Engineer: The binder covers a helix face and the neighbouring strands and loops of a putative Se/S carrier protein-like domain-containing protein from Eubacteriales.

The target sequence is MLYLMTFSSHFDAIFANRTLKSAGLDVRLMPVPRAVSASCGTCVCFPMKEGARPPEALWRRLVWERLYSQCDGVWTELARGPSRGGPC

The starting minibinder, 89 residues long, is GRPDIEQFAQSTEDLMAFVEKRPESERAGYVLSAIDELEGFLRRQRAPQELVRRLQRIRRKASKIRNPSDRHVRRVKRGMLSIMEDAAQ

Computed backbone of the complex, before any changes:
């Protein structure tokens, strides 16, 4: 199953690509598909085995916006990431 | 801090390498967005205003180039890295 993680910052996407590759994922840095956003965004795309989940500790190191999975050629939003901290 | 600036500089290298792999017709948006993200970073770090003004001049010049060549992308990158180097001092 393909996952796509989006970011509000190109630099956060670059960090995520490095981090996920270091964790052994087959990750690709790519433009955000137009079906997901019309603006010039950067995302990471990576396959996971069916039923597999990325470790929560890995996601906690990243600053990300949204997570999608691809089902029947359609990207479906699964989760929203932490933005820049909460209500302090 | 200085480690945050150094990490940002490495990310700038990686981002511009990614931009060079895009067709020239698709690069301008990435280049301008990268400059804008650095401006935000400099302001959050409370960098001297002259560094922000230097970056704004780079942005103004870059905004006039519709299909940036590899050379233009690398020139913008070097200007951004130079500004970050000065911000770290």
């Amino acid at each position: 199953m393909l996952y796509l993680m989006t970011f509000s910052s190109h630099f956060d996407a670059i960090f995520a690509n490095r981090t996920l590759k270091s964790a052994g994922l087959d990750v690709r840095l790519m433009p955000v598909p137009r079906a997901v956003s019309a603006s010039c965004g950067t995302c990471v795309c990576f396959p996971m085995k069916e039923g597999a989940r990325p470790p929560e500790a890995l996601w906690r190191r990243l600053v990300w916006e949204r997570l999608y999975s691809q089902c029947d050629g359609v990207w479906t939003e699964l989760a929203r990431g932490p933005s820049r901290g909460g209500p302090c | 801090g200085r480690p945050d600036i150094e990490q940002f500089a490495q990310s700038t290298e990686d981002l511009m390498a990614f931009v060079e792999k895009r067709p020239e017709s698709e690069r301008a948006g990435y280049v301008l967005s990268a400059i804008d993200e650095l401006e935000g970073f400099l302001r959050r770090q409370r960098a001297p205003q002259e560094l922000v003004r230097r970056l704004q001049r780079i942005r103004r010049k870059a905004s006039k180039i519709r299909n940036p060549s590899d050379r233009h992308v690398r020139r913008v990158k070097r200007g951004m890295l130079s500004i970050m180097e000065d911000a770290a001092q």

How do they meet?

Analyst: The structures and outcomes here are all computed, with nothing measured. Binder helix 1 lays F8, S11, D14 and L15 along the target helix, while binder F18 reaches a strand, joined by R22 from the following loop. Binder helix 2 contributes Y30 and E37 around target H10.

Engineer: What happens with F to I at position 8 and F to M at position 18?

Analyst: The variant scores below the start, which remains the incumbent. Binder F8 rests on target F11, and binder F18 on target L29, M30 and P31. Without those rings there is no reliable placement, and the two effects cannot be separated.

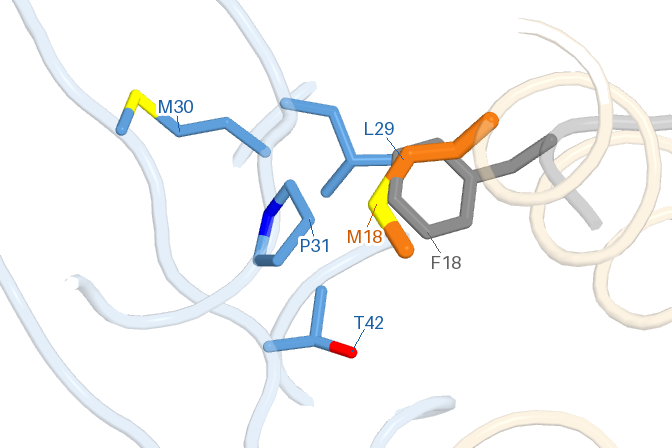
F to M at position 18 beside target L29, M30, P31 and T42, with the old side chain gray, the new one orange and target residues blue. Throughout, dashed lines are the polar contacts of just the one model drawn; the discussion ignores those that don't recur across predictions.

Engineer: And L to Y at position 15, with S to L at position 33?

Analyst: Predicted binding is far weaker. Binder L15 nestles against target H10, F11 and I14, while binder S33 grazes target H10 and C40. Both replacements are larger, so crowding is plausible, though the variant's pose is uncertain.

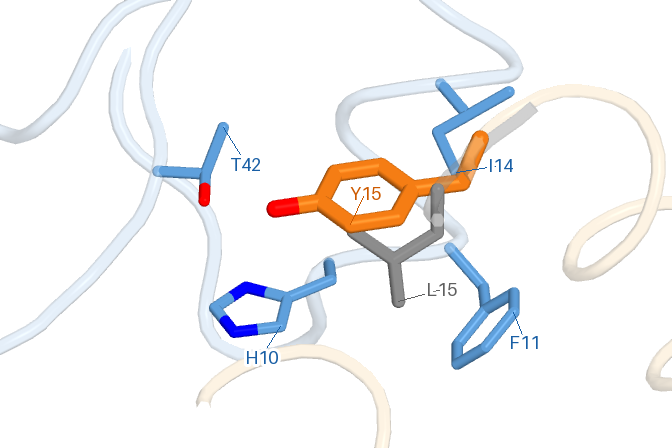
L to Y at position 15, with target H10, F11, I14 and T42.

Engineer: What about F to I at position 18 and R to E at position 44?

Analyst: That scores below the incumbent, with no dependable pose. Binder R44, in helix 2, has no lasting target contact, so suspicion falls on branched isoleucine replacing a flat ring against the target strand.

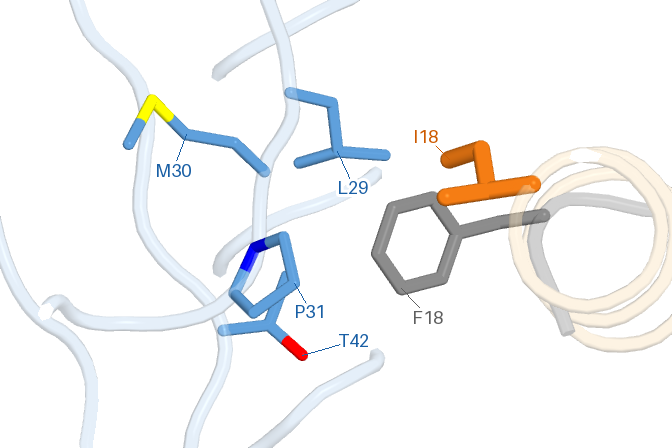
F to I at position 18, with target L29, M30, P31 and T42.

Engineer: In the loop, how does R to Y at position 22 fare?

Analyst: Predicted binding is weaker. The arginine lies against target P31, and the variant cannot be placed with confidence. A flexible, charged chain may suit this spot better than a rigid ring.

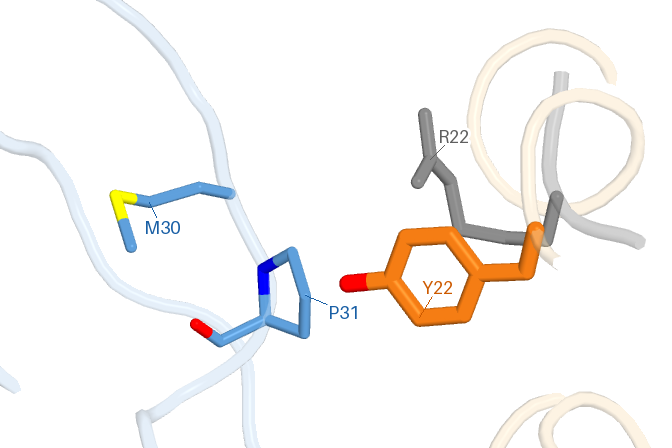
R to Y at position 22, near target M30 and P31.

Engineer: And F to E at position 18?

Analyst: It scores far below the incumbent and has no trustworthy pose. Phenylalanine covers a largely nonpolar patch, target L29, M30 and P31, where a carboxylate would probably shed water with little compensation.

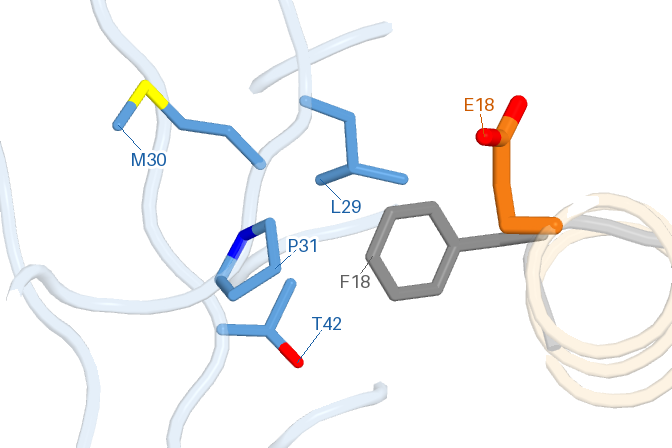
F to E at position 18, overlaid on the earlier design's pose, with target L29, M30, P31 and T42.

Engineer: What does F to W at position 8 do?

Analyst: Predicted binding is stronger, making this the incumbent. Tryptophan keeps the contact with target F11 and also reaches target P87, so its broader ring plausibly covers more surface. Binder E37 also gains a hydrogen bond to the backbone of target F11.

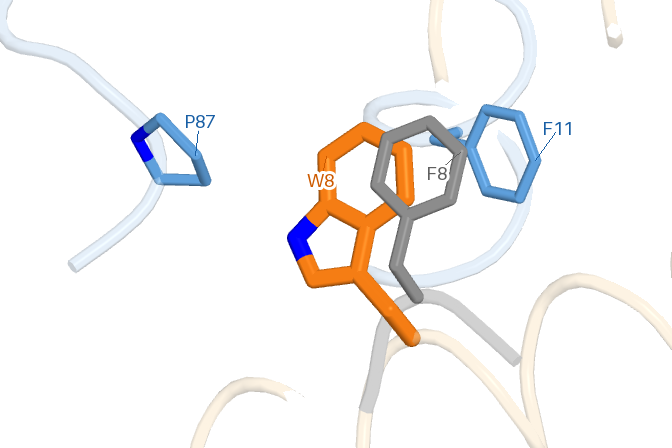
F to W at position 8, with target F11 and P87.

Engineer: Suppose we take W to F at position 8 and S to W at position 11?

Analyst: The variant scores below the incumbent. Binder S11 touches target F11 and hydrogen-bonds to target R18; tryptophan there meets target F11 and I14 but lacks that bond. Binder F8 now has no steady contact, perhaps displaced by its bulky neighbour.

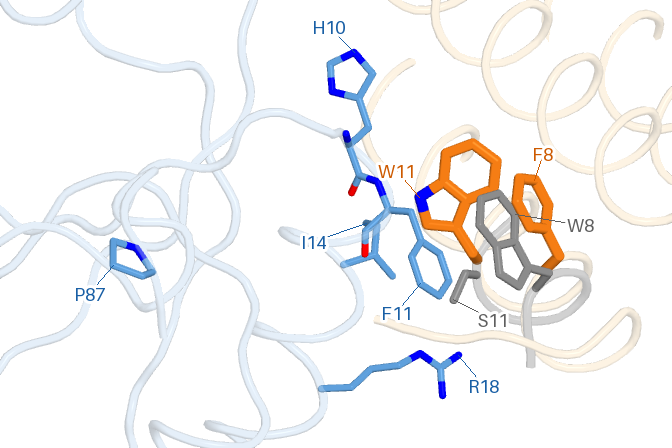
S to W at position 11 and W to F at position 8, with target H10, F11, I14, R18 and P87.

Engineer: How about W to Y at position 8 with F to L at position 18?

Analyst: Predicted binding is much weaker, and the pose is unresolved. The incumbent's W8 meets target F11 and P87, and its F18 spans target L29, M30, P31 and T42. Smaller side chains may cover either patch less well.

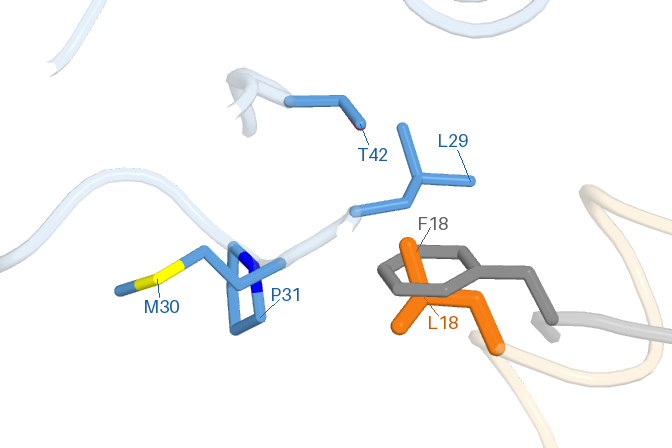
F to L at position 18, with target L29, M30, P31 and T42.

Engineer: In helix 2, what about E to D at position 37 and R to E at position 44?

Analyst: That scores far below the incumbent, without a reliable placement. Binder E37 hydrogen-bonds to target S9 and the backbone of H10 and F11, whereas binder R44 only brushes target P87. Aspartate, one carbon shorter, may not reach those partners, though the charge reversal could contribute.

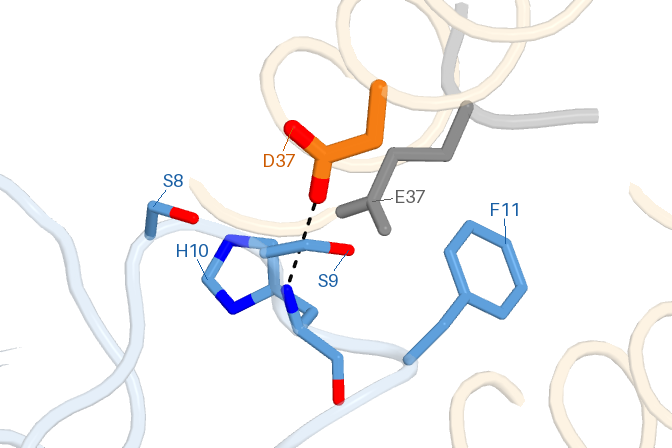
E to D at position 37, with target S8, S9, H10 and F11.

Engineer: And L to M at position 15 with A to F at position 34?

Analyst: This scores above the incumbent, and both mutations carry forward. Methionine keeps target H10 and I14 but gives up F11. Alanine only skims target F11, whereas phenylalanine lies against target H10, possibly filling spare room. Neither mutation can take sole credit.

Elsewhere, binder Q7, Q10 and Y30 gain contacts with target F11, R18 and T42 respectively. Binder Y30 loses its hydrogen bond to the target G41 backbone, and binder E37 loses its bond to target S9 and its packing against F11.

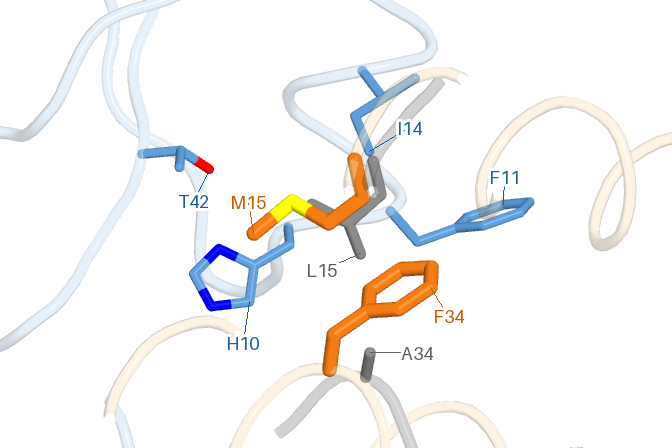
L to M at position 15 and A to F at position 34, with target H10, F11, I14 and T42.

Engineer: What follows from M to H at position 15 and F to Y at position 34?

Analyst: Predicted binding is far weaker, with no clear pose. Binder M15 and F34 both press on target H10, and the methionine also on target I14. Both replacements add polar groups, which may be buried without partners.

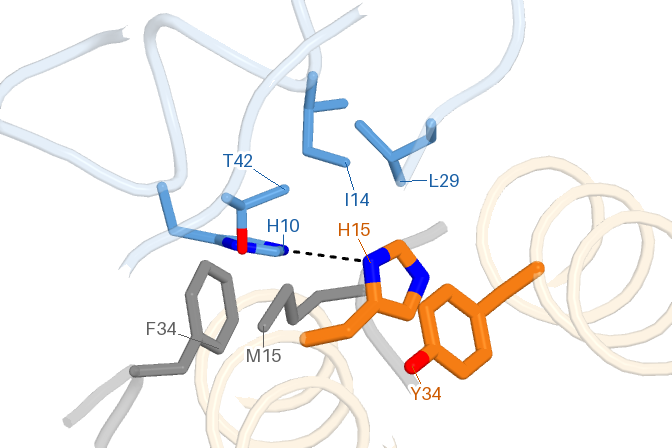
M to H at position 15 and F to Y at position 34, with target H10, I14, L29 and T42.

Engineer: And D to Y at position 14, in helix 1?

Analyst: It scores below the incumbent. Aspartate touches target I14 and forms a salt bridge with target R18. Tyrosine contacts both, and binder Q10 gains a hydrogen bond to that arginine, but these apparently do not replace the charge pair.

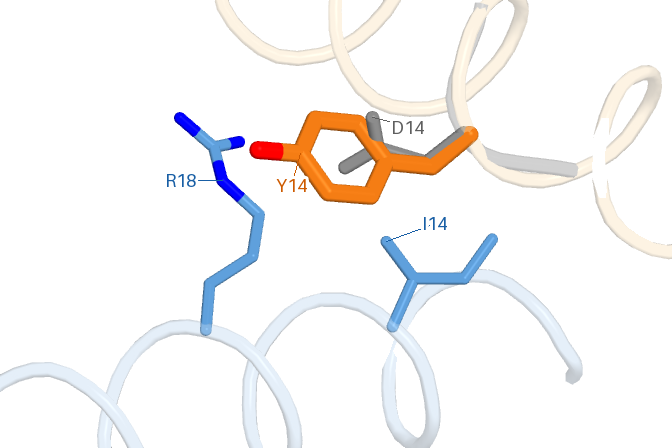
D to Y at position 14, with target I14 and R18.

Engineer: How does Y to W at position 30 compare?

Analyst: Predicted binding is much weaker. Tyrosine sits against target H10, C40 and T42; tryptophan against H10, P31, G41 and T42. Binder M15 and E37 pick up packing with target F11, while binder Q7 loses it. These shifts do not explain so large a drop.

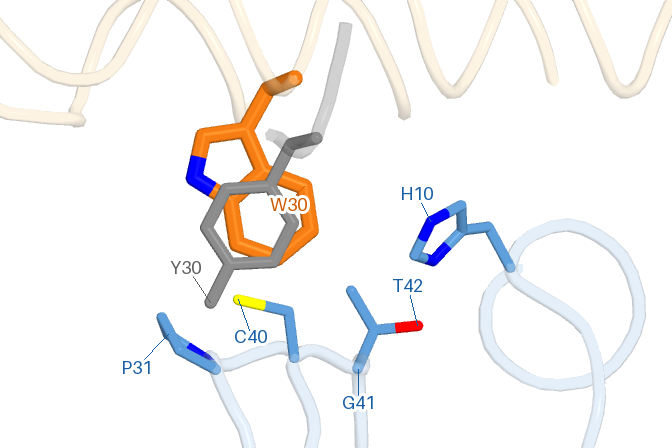
Y to W at position 30, with target H10, P31, C40, G41 and T42.

Engineer: What about F to M at position 18 by itself?

Analyst: The variant scores far below the incumbent. Methionine retains target L29, M30 and P31 but misses T42. Binder Y30 also leaves target T42, gaining P31 and a bond to the G41 backbone. Hydrophobicity alone seems insufficient, so the ring's shape probably matters.

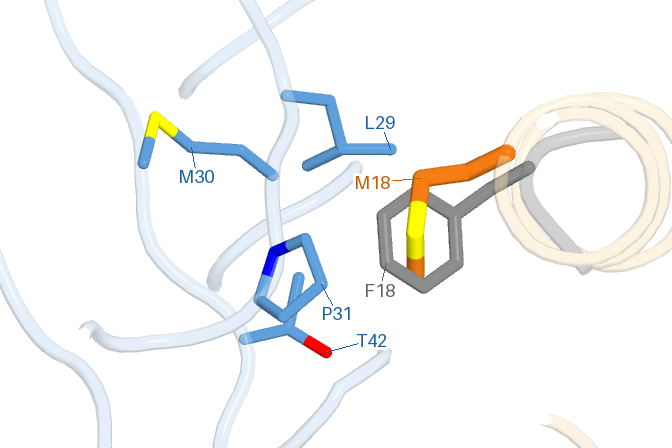
F to M at position 18, with target L29, M30, P31 and T42.

Engineer: And S to A at position 11 with L to A at position 38?

Analyst: Predicted binding is stronger, and this becomes the incumbent. Position 11 touches target F11 and I14 before and after, while position 38, in helix 2, has no persistent contact either way. A methyl may suit that nonpolar surface better than a hydroxyl, but the contacts neither explain the gain nor assign it to one mutation.

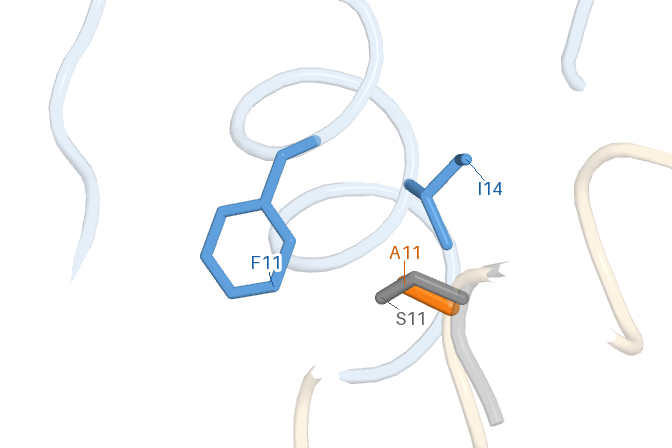
S to A at position 11, with target F11 and I14.

Engineer: What of R to V at position 22 and Y to H at position 30?

Analyst: That scores below the incumbent. Valine hardly reaches target P31, which arginine rests on. Histidine keeps target H10 but trades G41 and T42 for C40, and binder Q7 loses target F11. Shorter reach at either position could be responsible.

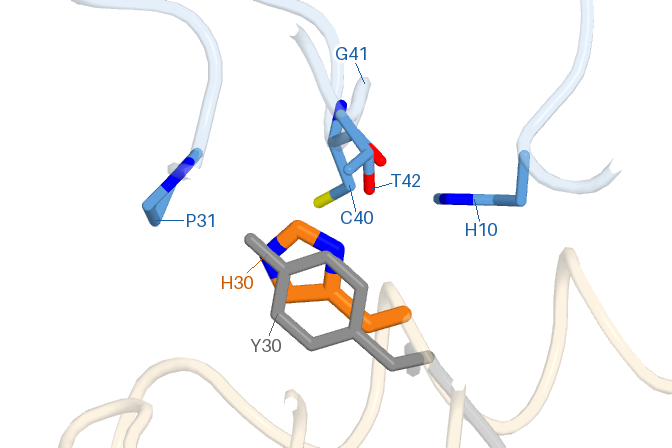
Y to H at position 30, with target H10, P31, C40, G41 and T42.

Engineer: How about F to I at position 18 with S to Y at position 33?

Analyst: Predicted binding is far weaker, and placement is uncertain. The variant removes both the ring covering the target strands and a serine that now hydrogen-bonds to target H10. Tyrosine may also be too bulky there.

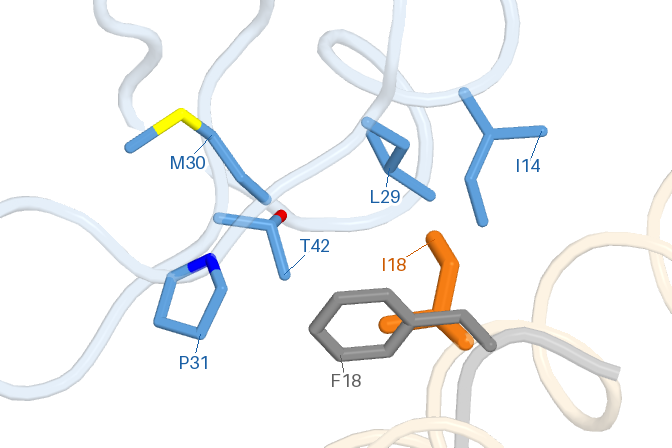
F to I at position 18, overlaid on the earlier design's pose, with target I14, L29, M30, P31 and T42.

Engineer: And A to W at position 11 with F to K at position 18?

Analyst: It scores far below the incumbent, with no dependable pose. Tryptophan may crowd target F11 and I14, where alanine fits, and lysine would bring charge to the largely nonpolar patch under binder F18.

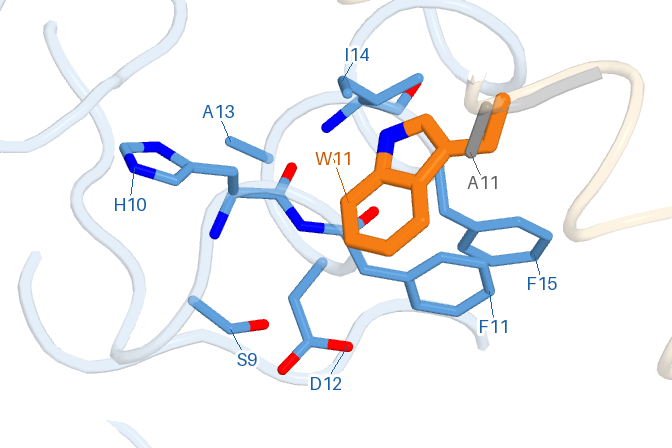
A to W at position 11, overlaid on the earlier design's pose, with target S9 through F15.

Engineer: Which design is best overall?

Analyst: The incumbent, which scores far above the start. It carries F to W at position 8, S to A at position 11, L to M at position 15, A to F at position 34 and L to A at position 38.

Its sequence is GRPDIEQWAQATEDMMAFVEKRPESERAGYVLSFIDEAEGFLRRQRAPQELVRRLQRIRRKASKIRNPSDRHVRRVKRGMLSIMEDAAQ

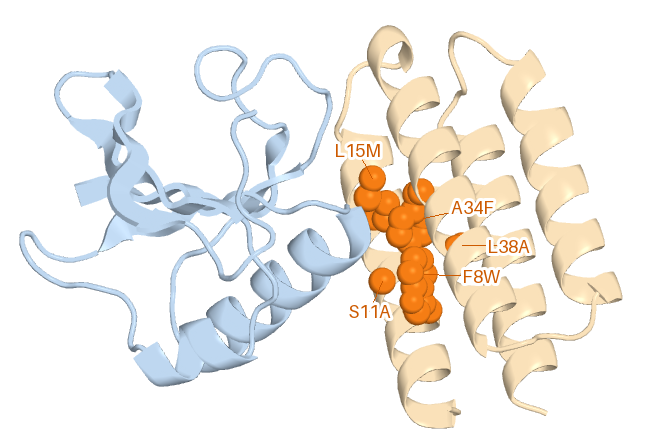
The whole final complex, with the target pale blue, the binder pale orange and side chains that differ from the start as orange spheres.

Engineer: What does this target want from a binder?

Analyst: The predictions favor phenylalanine at binder position 18, over target L29, M30, P31 and T42. Along target H10, F11 and I14, they favor tryptophan at binder position 8, a small residue at 11 and a nonpolar chain at 15, with aspartate at 14 near target R18. Binder M15 and F34 are supported only as a pair, as are A11 and A38.

Around target H10, they favor binder Y30, a small hydrogen-bonding S33, the F34 ring and E37, long enough to reach the target backbone. Binder R22 covers target P31.

They disfavor charged or aliphatic replacements at binder position 18, tyrosine at 14 or 22, and tryptophan at 30. With less certainty, because the mutations come in pairs, they also argue against bulk at 11 or 33, polar rings at 15 or 34, and a shorter acid at 37.